The target is a Fis family transcriptional regulator from Burkholderia sp. 8Y.

Target sequence: MLLPLPIETASKMSLAIHIALAACRREGSGTAYQFNELLRVLYMTLFLQENGFGALPLELYARAEKNLNGCLSRGKQGDHWFIDAETAAVLEQVLRLHDEQLRRITNRDLTAARERLEGFIKSARVSPLPDEVRLAVLEVQANSRPS

Starting minibinder sequence: MTEEELLELVEIFVAEKKGLDASDLSPEEREEAKKKYLAMLDVFKEAEEKAKGSPEENREPYRQGLKGNISNEKAKKAFDKAFDALFDKFLKEL

This is the structural model for those sequences.
Amino acid sequence: MLLPLPIETASKMSLAIHIALAACRREGSGTAYQFNELLRVLYMTLFLQENGFGALPLELYARAEKNLNGCLSRGKQGDHWFIDAETAAVLEQVLRLHDEQLRRITNRDLTAARERLEGFIKSARVSPLPDEVRLAVLEVQANSRPS
Amino acid sequence: MTEEELLELVEIFVAEKKGLDASDLSPEEREEAKKKYLAMLDVFKEAEEKAKGSPEENREPYRQGLKGNISNEKAKKAFDKAFDALFDKFLKEL
């Protein structure tokens, strides 16, 4: 299939994930499900970018991943599935690119990225991002503000 | 539907997720349900600012974004009932 996804399909996919983020911005509304969906979309956006769709810095992806994993850890420990404003702002940049990707890609592009996600999920890797980028993000955040 | 009736639907959902009857919810659990009720309405308002198409056509994306993996069939039915009632309230107030 060489044509873009139907506009209605792309719009509904975009809306559902924006709603998932909005739910996690309210006390008592988010669940593990929304966090897993946001992580899926983060990695899907990265994989689609690597196939030519978008140009966000890898540091942005690494920051989103780190912050989401922090929120996820707190959710698992205390059943408090909440995303702070700083994390939400980073995620919104990723979701904005993802919205554009969904308007441009074909089913072939989408399927290829999904296969990469499945391969990552089945692997022993903790992240699809280069370790060097991830370590750089950890150093910057450790030096800027204690949490 | 009154606000009290809508809140009761959300309380039933909270109770079903916990395997409880709604009459047995603690004050903390009733507060949890109230927060969930208000949060859903706020999410509808926020998402509508970003949505394309009519709000009614977007009912399923709203449901998908808010519904989790709910394995309990009674909890799934309770969520759908509460969601549809709150979404209908949201549509009425546009």
């Amino acid at each position: 299939m060489l044509l873009p996804l139907p506009i209605e399909t792309a719009s509904k996919m975009s809306l559902a994930i924006h709603i998932a983020l909005a739910a996690c911005r309210r006390e008592g509304s988010g669940t593990a499900y929304q966090f897993n969906e946001l992580l899926r979309v983060l990695y899907m956006t990265l994989f689609l970018q690597e196939n030519g769709f978008g140009a966000l810095p890898l540091e942005l992806y690494a920051r989103a991943e780190k912050n989401l994993n922090g929120c996820l850890s707190r959710g698992k420990q205390g059943d408090h599935w909440f995303i702070d404003a700083e994390t939400a702002a980073v995620l919104e940049q990723v979701l904005r690119l993802h919205d554009e990707q969904l308007r441009r890609i074909t089913n072939r592009d989408l399927t290829a990225a999904r296969e990469r996600l499945e391969g990552f999920i089945k692997s022993a890797r903790v992240s699809p991002l280069p370790d060097e980028v991830r370590l750089a993000v950890l150093e910057v955040q450790a030096n800027s503000r204690p949490s | 539907m009154t606000e009290e009736e809508l809140l009761e639907l959300v309380e039933i959902f909270v109770a079903e997720k916990k395997g409880l009857d709604a009459s047995d919810l603690s004050p903390e659990e009733r507060e949890e349900a109230k927060k969930k009720y208000l949060a859903m309405l706020d999410v509808f308002k926020e998402a509508e600012e970003k949505a394309k198409g009519s709000p009614e056509e977007n009912r399923e994306p709203y449901r998908q974004g808010l519904k989790g993996n709910i394995s309990n069939e009674k909890a799934k039915k309770a969520f759908d009932k509460a969601f549809d009632a709150l979404f209908d309230k949201f549509l009425k107030e546009l």

Every structure and effect on binding described here is a computed estimate, presumably reasonable but never measured.

What happens when P61N replaces a proline in the binder's third helix? The change is predicted to boost binding greatly. Proline rests against target K12 and L15, whereas asparagine keeps only L15. Nearby, binder Q64 leaves target A16, and binder E46 gains target A22. Since proline lacks the backbone NH used in helical hydrogen bonds, the benefit may come from a better-formed helix. This variant becomes the template, the design on which further changes are made.

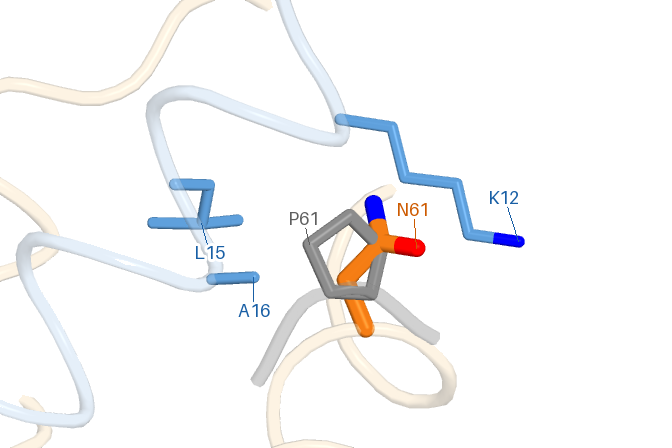
P61N is shown with target K12, L15 and A16, with the old side chain in gray, the new one in orange and target residues in blue. Only one of the repeated predictions is pictured each time, with dashes for its possible hydrogen bonds; the text goes by what most predictions agree on, which may be fewer bonds.

How does Y62F, which removes a hydroxyl from the next binder residue, fare? It is predicted to be deleterious. Tyrosine lies against target L15 and I19, but phenylalanine only grazes them. The binder shifts, bringing its V43 and F44 onto that hydrophobic patch, while its K36 loses a hydrogen bond to the target G28 backbone and its A39 and D42 leave target R26. The hydroxyl may help settle the pose in this particular sequence, and the template keeps it.

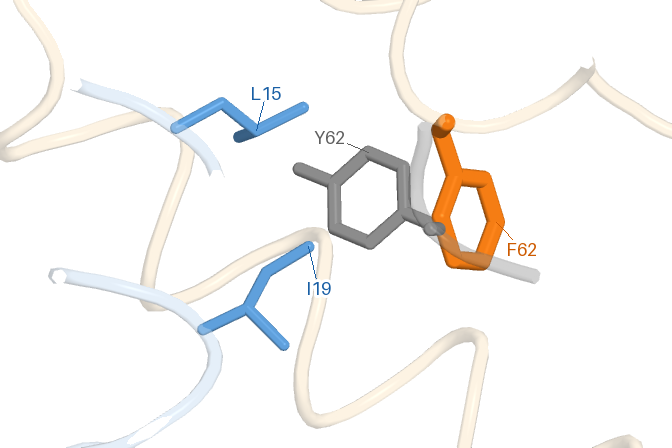
Y62F is shown with target L15 and I19.

What about A39E/N61W, an acid in helix 2 and a large aromatic in helix 3? The pair is predicted to diminish binding sharply. In the template, binder A39 touches target R26 and binder N61 touches target L15, but the variant cannot be placed reliably on the target. Either larger side chain might crowd its site, although their effects cannot be separated.

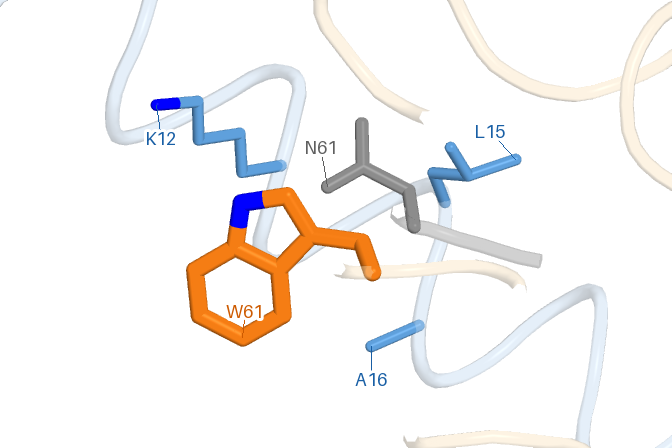
N61W is shown with target K12, L15 and A16.

Suppose E46D/N58E shortens an acid in helix 2 and adds one to helix 3: what follows? A large loss of binding is predicted. Binder E46 had leaned on target A22 and formed a salt bridge with R26, while binder N58 had met target L15. No trustworthy arrangement emerges for the variant. Aspartate may be too short for the bridge, or glutamate may be unwelcome beside leucine.

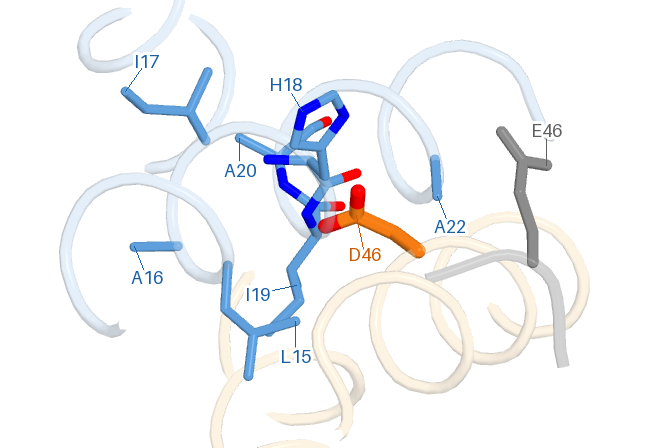
E46D is overlaid on the earlier design's pose, near target residues including L15, H18, I19 and A22.

How does the binder respond to A39K/N58H, with lysine in helix 2 and histidine in helix 3? This is predicted to be strongly deleterious. The original residues contact target R26 and L15, respectively, and their replacements leave the binder's position uncertain. Lysine could repel the arginine, but variants with either charge at binder position 39 fare badly, so size is also a plausible cause. Both carry a second change, which leaves the matter open.

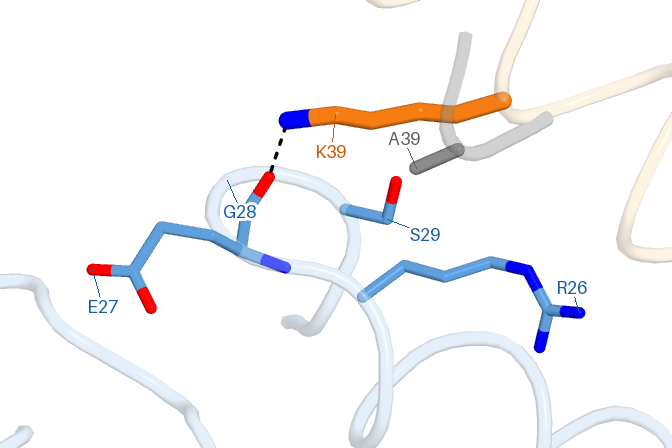
A39K is shown beside target R26, E27, G28 and S29.

What do two tryptophans, Y62W/G68W, do in helix 3 and the loop beyond it? They are predicted to weaken binding severely. Binder Y62 had covered target L15 and I19, and binder G68 had just brushed target Y33; now the complex has no dependable geometry. An indole may be too large at either site, or the loop may need glycine's flexibility.

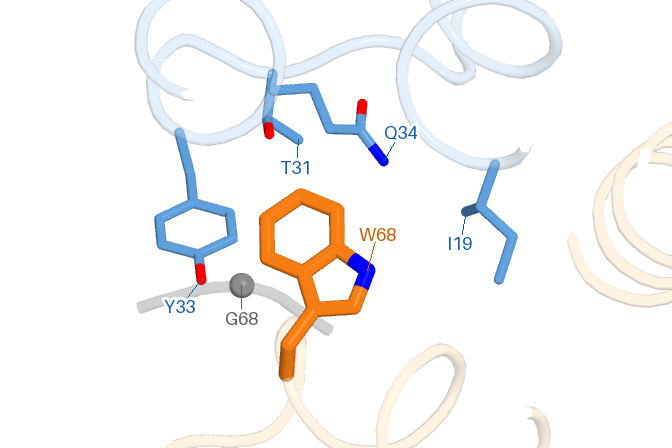
G68W is shown with target I19, T31, Y33 and Q34.

And if the new residues are small, as in A39S/L66G? The predicted effect is highly deleterious. Binder position 39 loses target R26 and finds no lasting partner. In helix 3, binder L66 had sat against target I19, whereas the glycine only skims target N69 in a different binding arrangement. Removing leucine plausibly costs both hydrophobic burial and helix stability, though the serine may contribute.

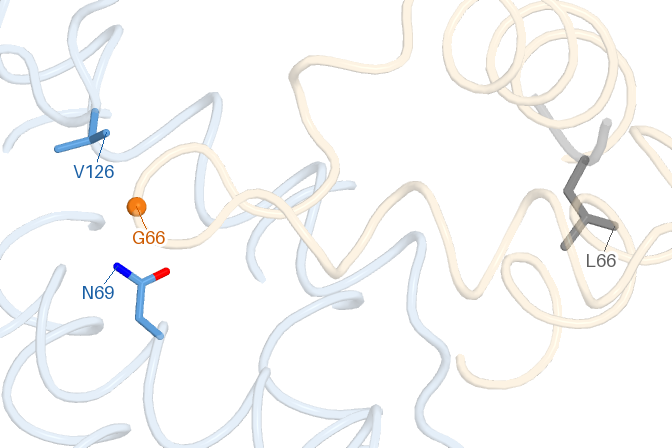
L66G is shown with target N69 and V126, with the old binder overlaid on the new pose.

What comes of K35H/D42Q, which replaces two charged residues in helix 2? Binding is predicted to fall steeply. Binder K35 had a glancing contact with target E27, and histidine has no stable partner. Glutamine at binder position 42 still meets target R26, but the binder moves and its E46 leaves target A22. Weaker charge attraction to this target loop is a possible explanation.

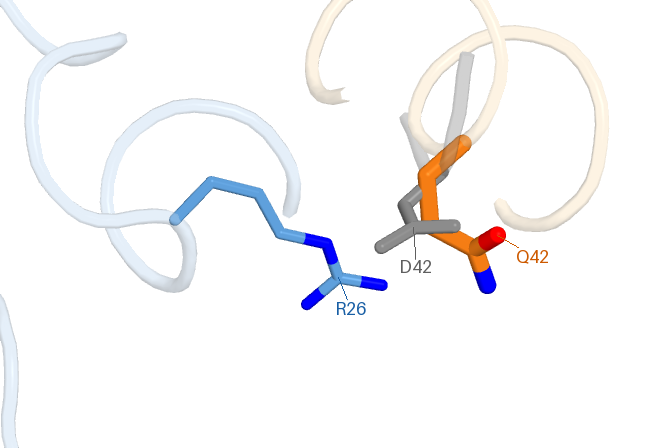
D42Q is shown with target R26.

What if G65I gives a glycine in helix 3 a branched side chain? It is predicted to diminish binding greatly. The glycine backbone hydrogen-bonds to target Q34, while isoleucine makes only faint contact with target I19. The binder slides, gaining contacts with target S14, H18 and E92, but its K36 loses target G28 and its A39 and D42 lose target R26. Glycine probably allows a close approach that a bulky residue obstructs.

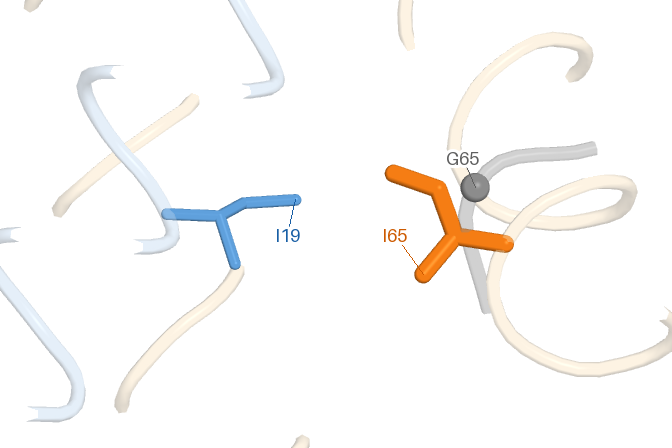
G65I is shown with target I19, with the old binder overlaid on the new pose.

How do the neighboring helix 2 changes E46N/A47P turn out? Together they are predicted to be very deleterious. The template's E46 pairs with target R26 and its A47 sits against target I19, but the variant finds no convincing placement. Asparagine removes the charge and proline can disrupt a helix, so either could be responsible.

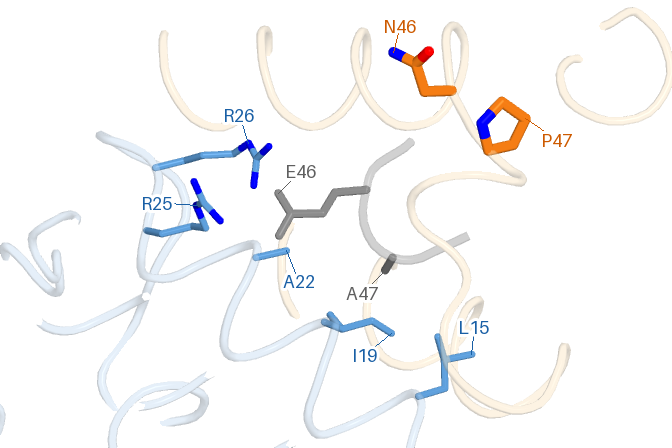
E46N/A47P is overlaid on the earlier design's pose, with target L15, I19, A22, R25 and R26.

What is the effect of E49K/S71K, which adds lysines to helix 2 and the loop after helix 3? The pair is predicted to be beneficial. Neither position has a persistent contact with the target before or after, so the contacts do not explain the gain. Both lysines join N61 in the template.

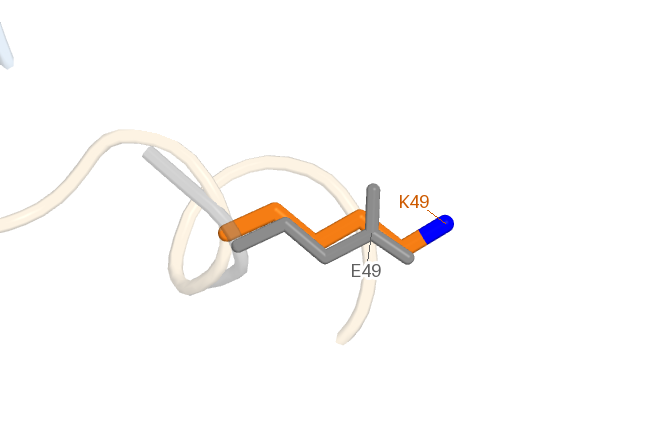
E49K is shown, with no target residue near enough to be drawn.

Where does K50Y/Y62F lead, with a new ring in helix 2 and one hydroxyl fewer in helix 3? It is predicted to boost binding. Lysine at binder position 50 touches target H18, while tyrosine spans both H18 and L15. Binder F62 keeps the contacts with target L15 and I19. In addition, binder E46 gains a salt bridge to target R25, binder N61 reaches target K12, and the binder L66 backbone hydrogen-bonds to target Q34.

Y62F alone is predicted to be deleterious in the earlier template, so context seems to matter. Y50 may steady the pose by covering more hydrophobic surface, but no variant tests it alone. Both changes enter the template.

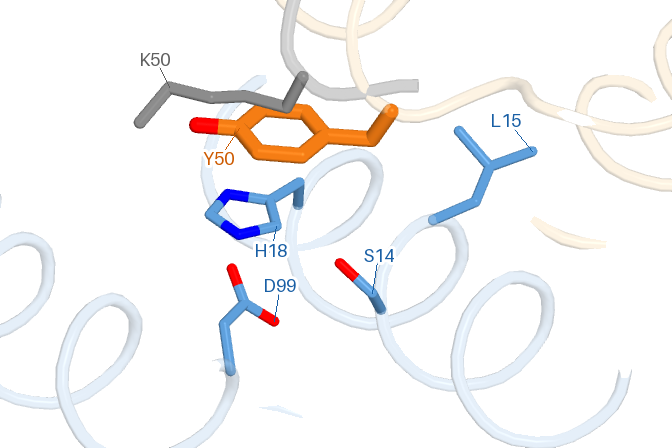
K50Y is shown with target S14, L15, H18 and D99.

What does G65K/L66V do at the end of helix 3? A strongly deleterious effect is predicted. Both binder positions lose their backbone hydrogen bonds to target Q34; lysine scarcely reaches target A16, and valine does not keep leucine's hold on target I19. As the binder shifts, its K36 loses target G28 and its E46 loses the bridge to target R25. This fits a need for glycine at position 65, although the shorter valine may also matter.

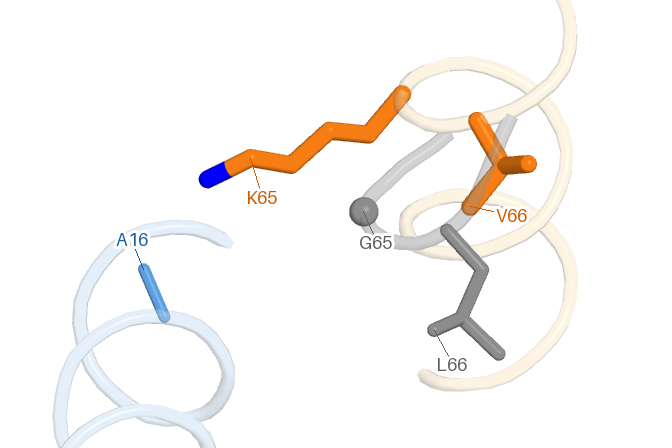
G65K/L66V is shown with target A16, with the old binder overlaid on the new pose.

How does a single charge reversal in helix 2, D42R, play out? Predicted binding drops substantially. Like the aspartate, arginine lies against target R26, but it now brings two positive charges together. The binder moves, gaining contacts with target L15, H18 and I19 while losing the hydrogen bond to G28 and the salt bridge to R25. Repulsion is a likely cause, and a preference for an acid here would also fit the variant containing D42Q.

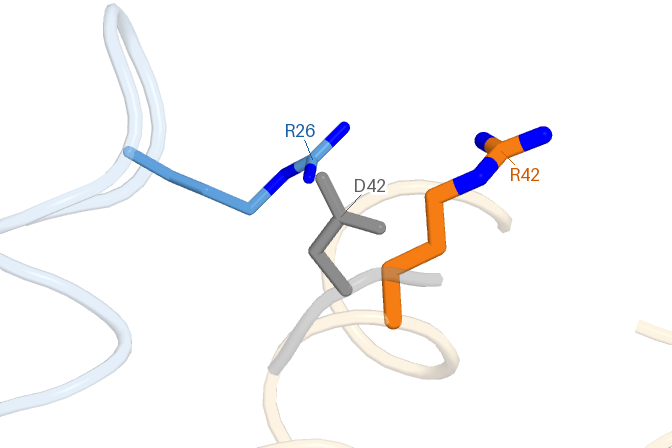
D42R is shown with target R26.

What results when G65I/N69L puts hydrophobic side chains in helix 3 and the following loop? The variant is predicted to diminish binding markedly. Binder I65 nestles against target L15, A16 and I19, and binder L69 meets target Y33 and Q34, where asparagine had only brushed Y33. However, glycine's hydrogen bond to target Q34 disappears, binder A39 and E46 lose packing against target R26, and binder A51 leaves target L15. Binder E57 also approaches the like-charged target E8. The added hydrophobic contact apparently cannot make up for these disruptions.

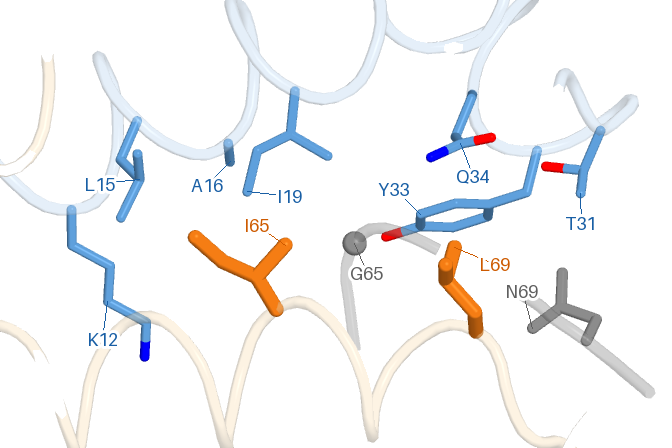
G65I/N69L is shown with target residues including L15, A16, I19, Y33 and Q34.

The best design overall carries E49K/K50Y/N61 as part of its interface helices, with the full set of changes being E49K/K50Y/P61N/Y62F/S71K, and it is predicted to bind far better than the starting design.

Its sequence: MTEEELLELVEIFVAEKKGLDASDLSPEEREEAKKKYLAMLDVFKEAEKYAKGSPEENRENFRQGLKGNIKNEKAKKAFDKAFDALFDKFLKEL

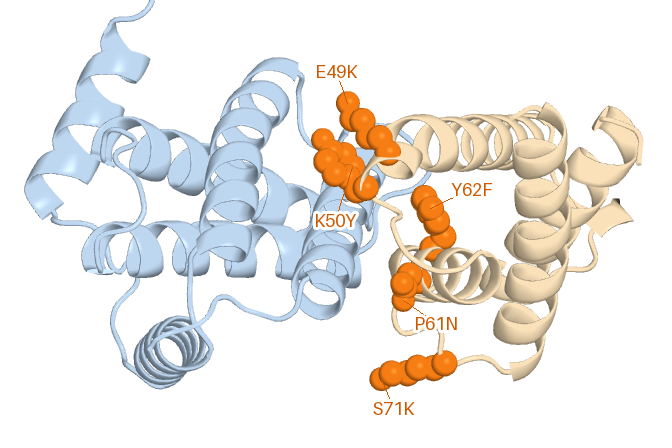
The whole final complex is shown with the target in pale blue, the binder in pale orange and the side chains that differ from the start as orange spheres.

What, then, does this target want from a binder? The predictions favor hydrophobic cover for the target helix bearing L15, H18, I19, A22 and A23. The binder supplies it with aromatics at positions 50 and 62, leucine at 66, and the smaller V43, A47 and A51. Beside that patch, they favor acids facing the target's arginines: binder E46 bridges to R25 and R26, and binder D42 lies against R26, as does the small A39. Hydrogen bonds complete the modelled interface, from binder K36 to the target G28 backbone and from the binder G65 and L66 backbones to target Q34.

The predictions also prefer asparagine to proline at binder position 61 and, for unclear reasons, the lysine pair at 49 and 71. Phenylalanine at 62 is supported only in the design that also has Y50. The clearest things to avoid are bulk at position 65 and positive charge at 42. Paired changes suggest, less firmly, avoiding larger residues at 39, shorter ones at 46 or 66, and proline within helix 2.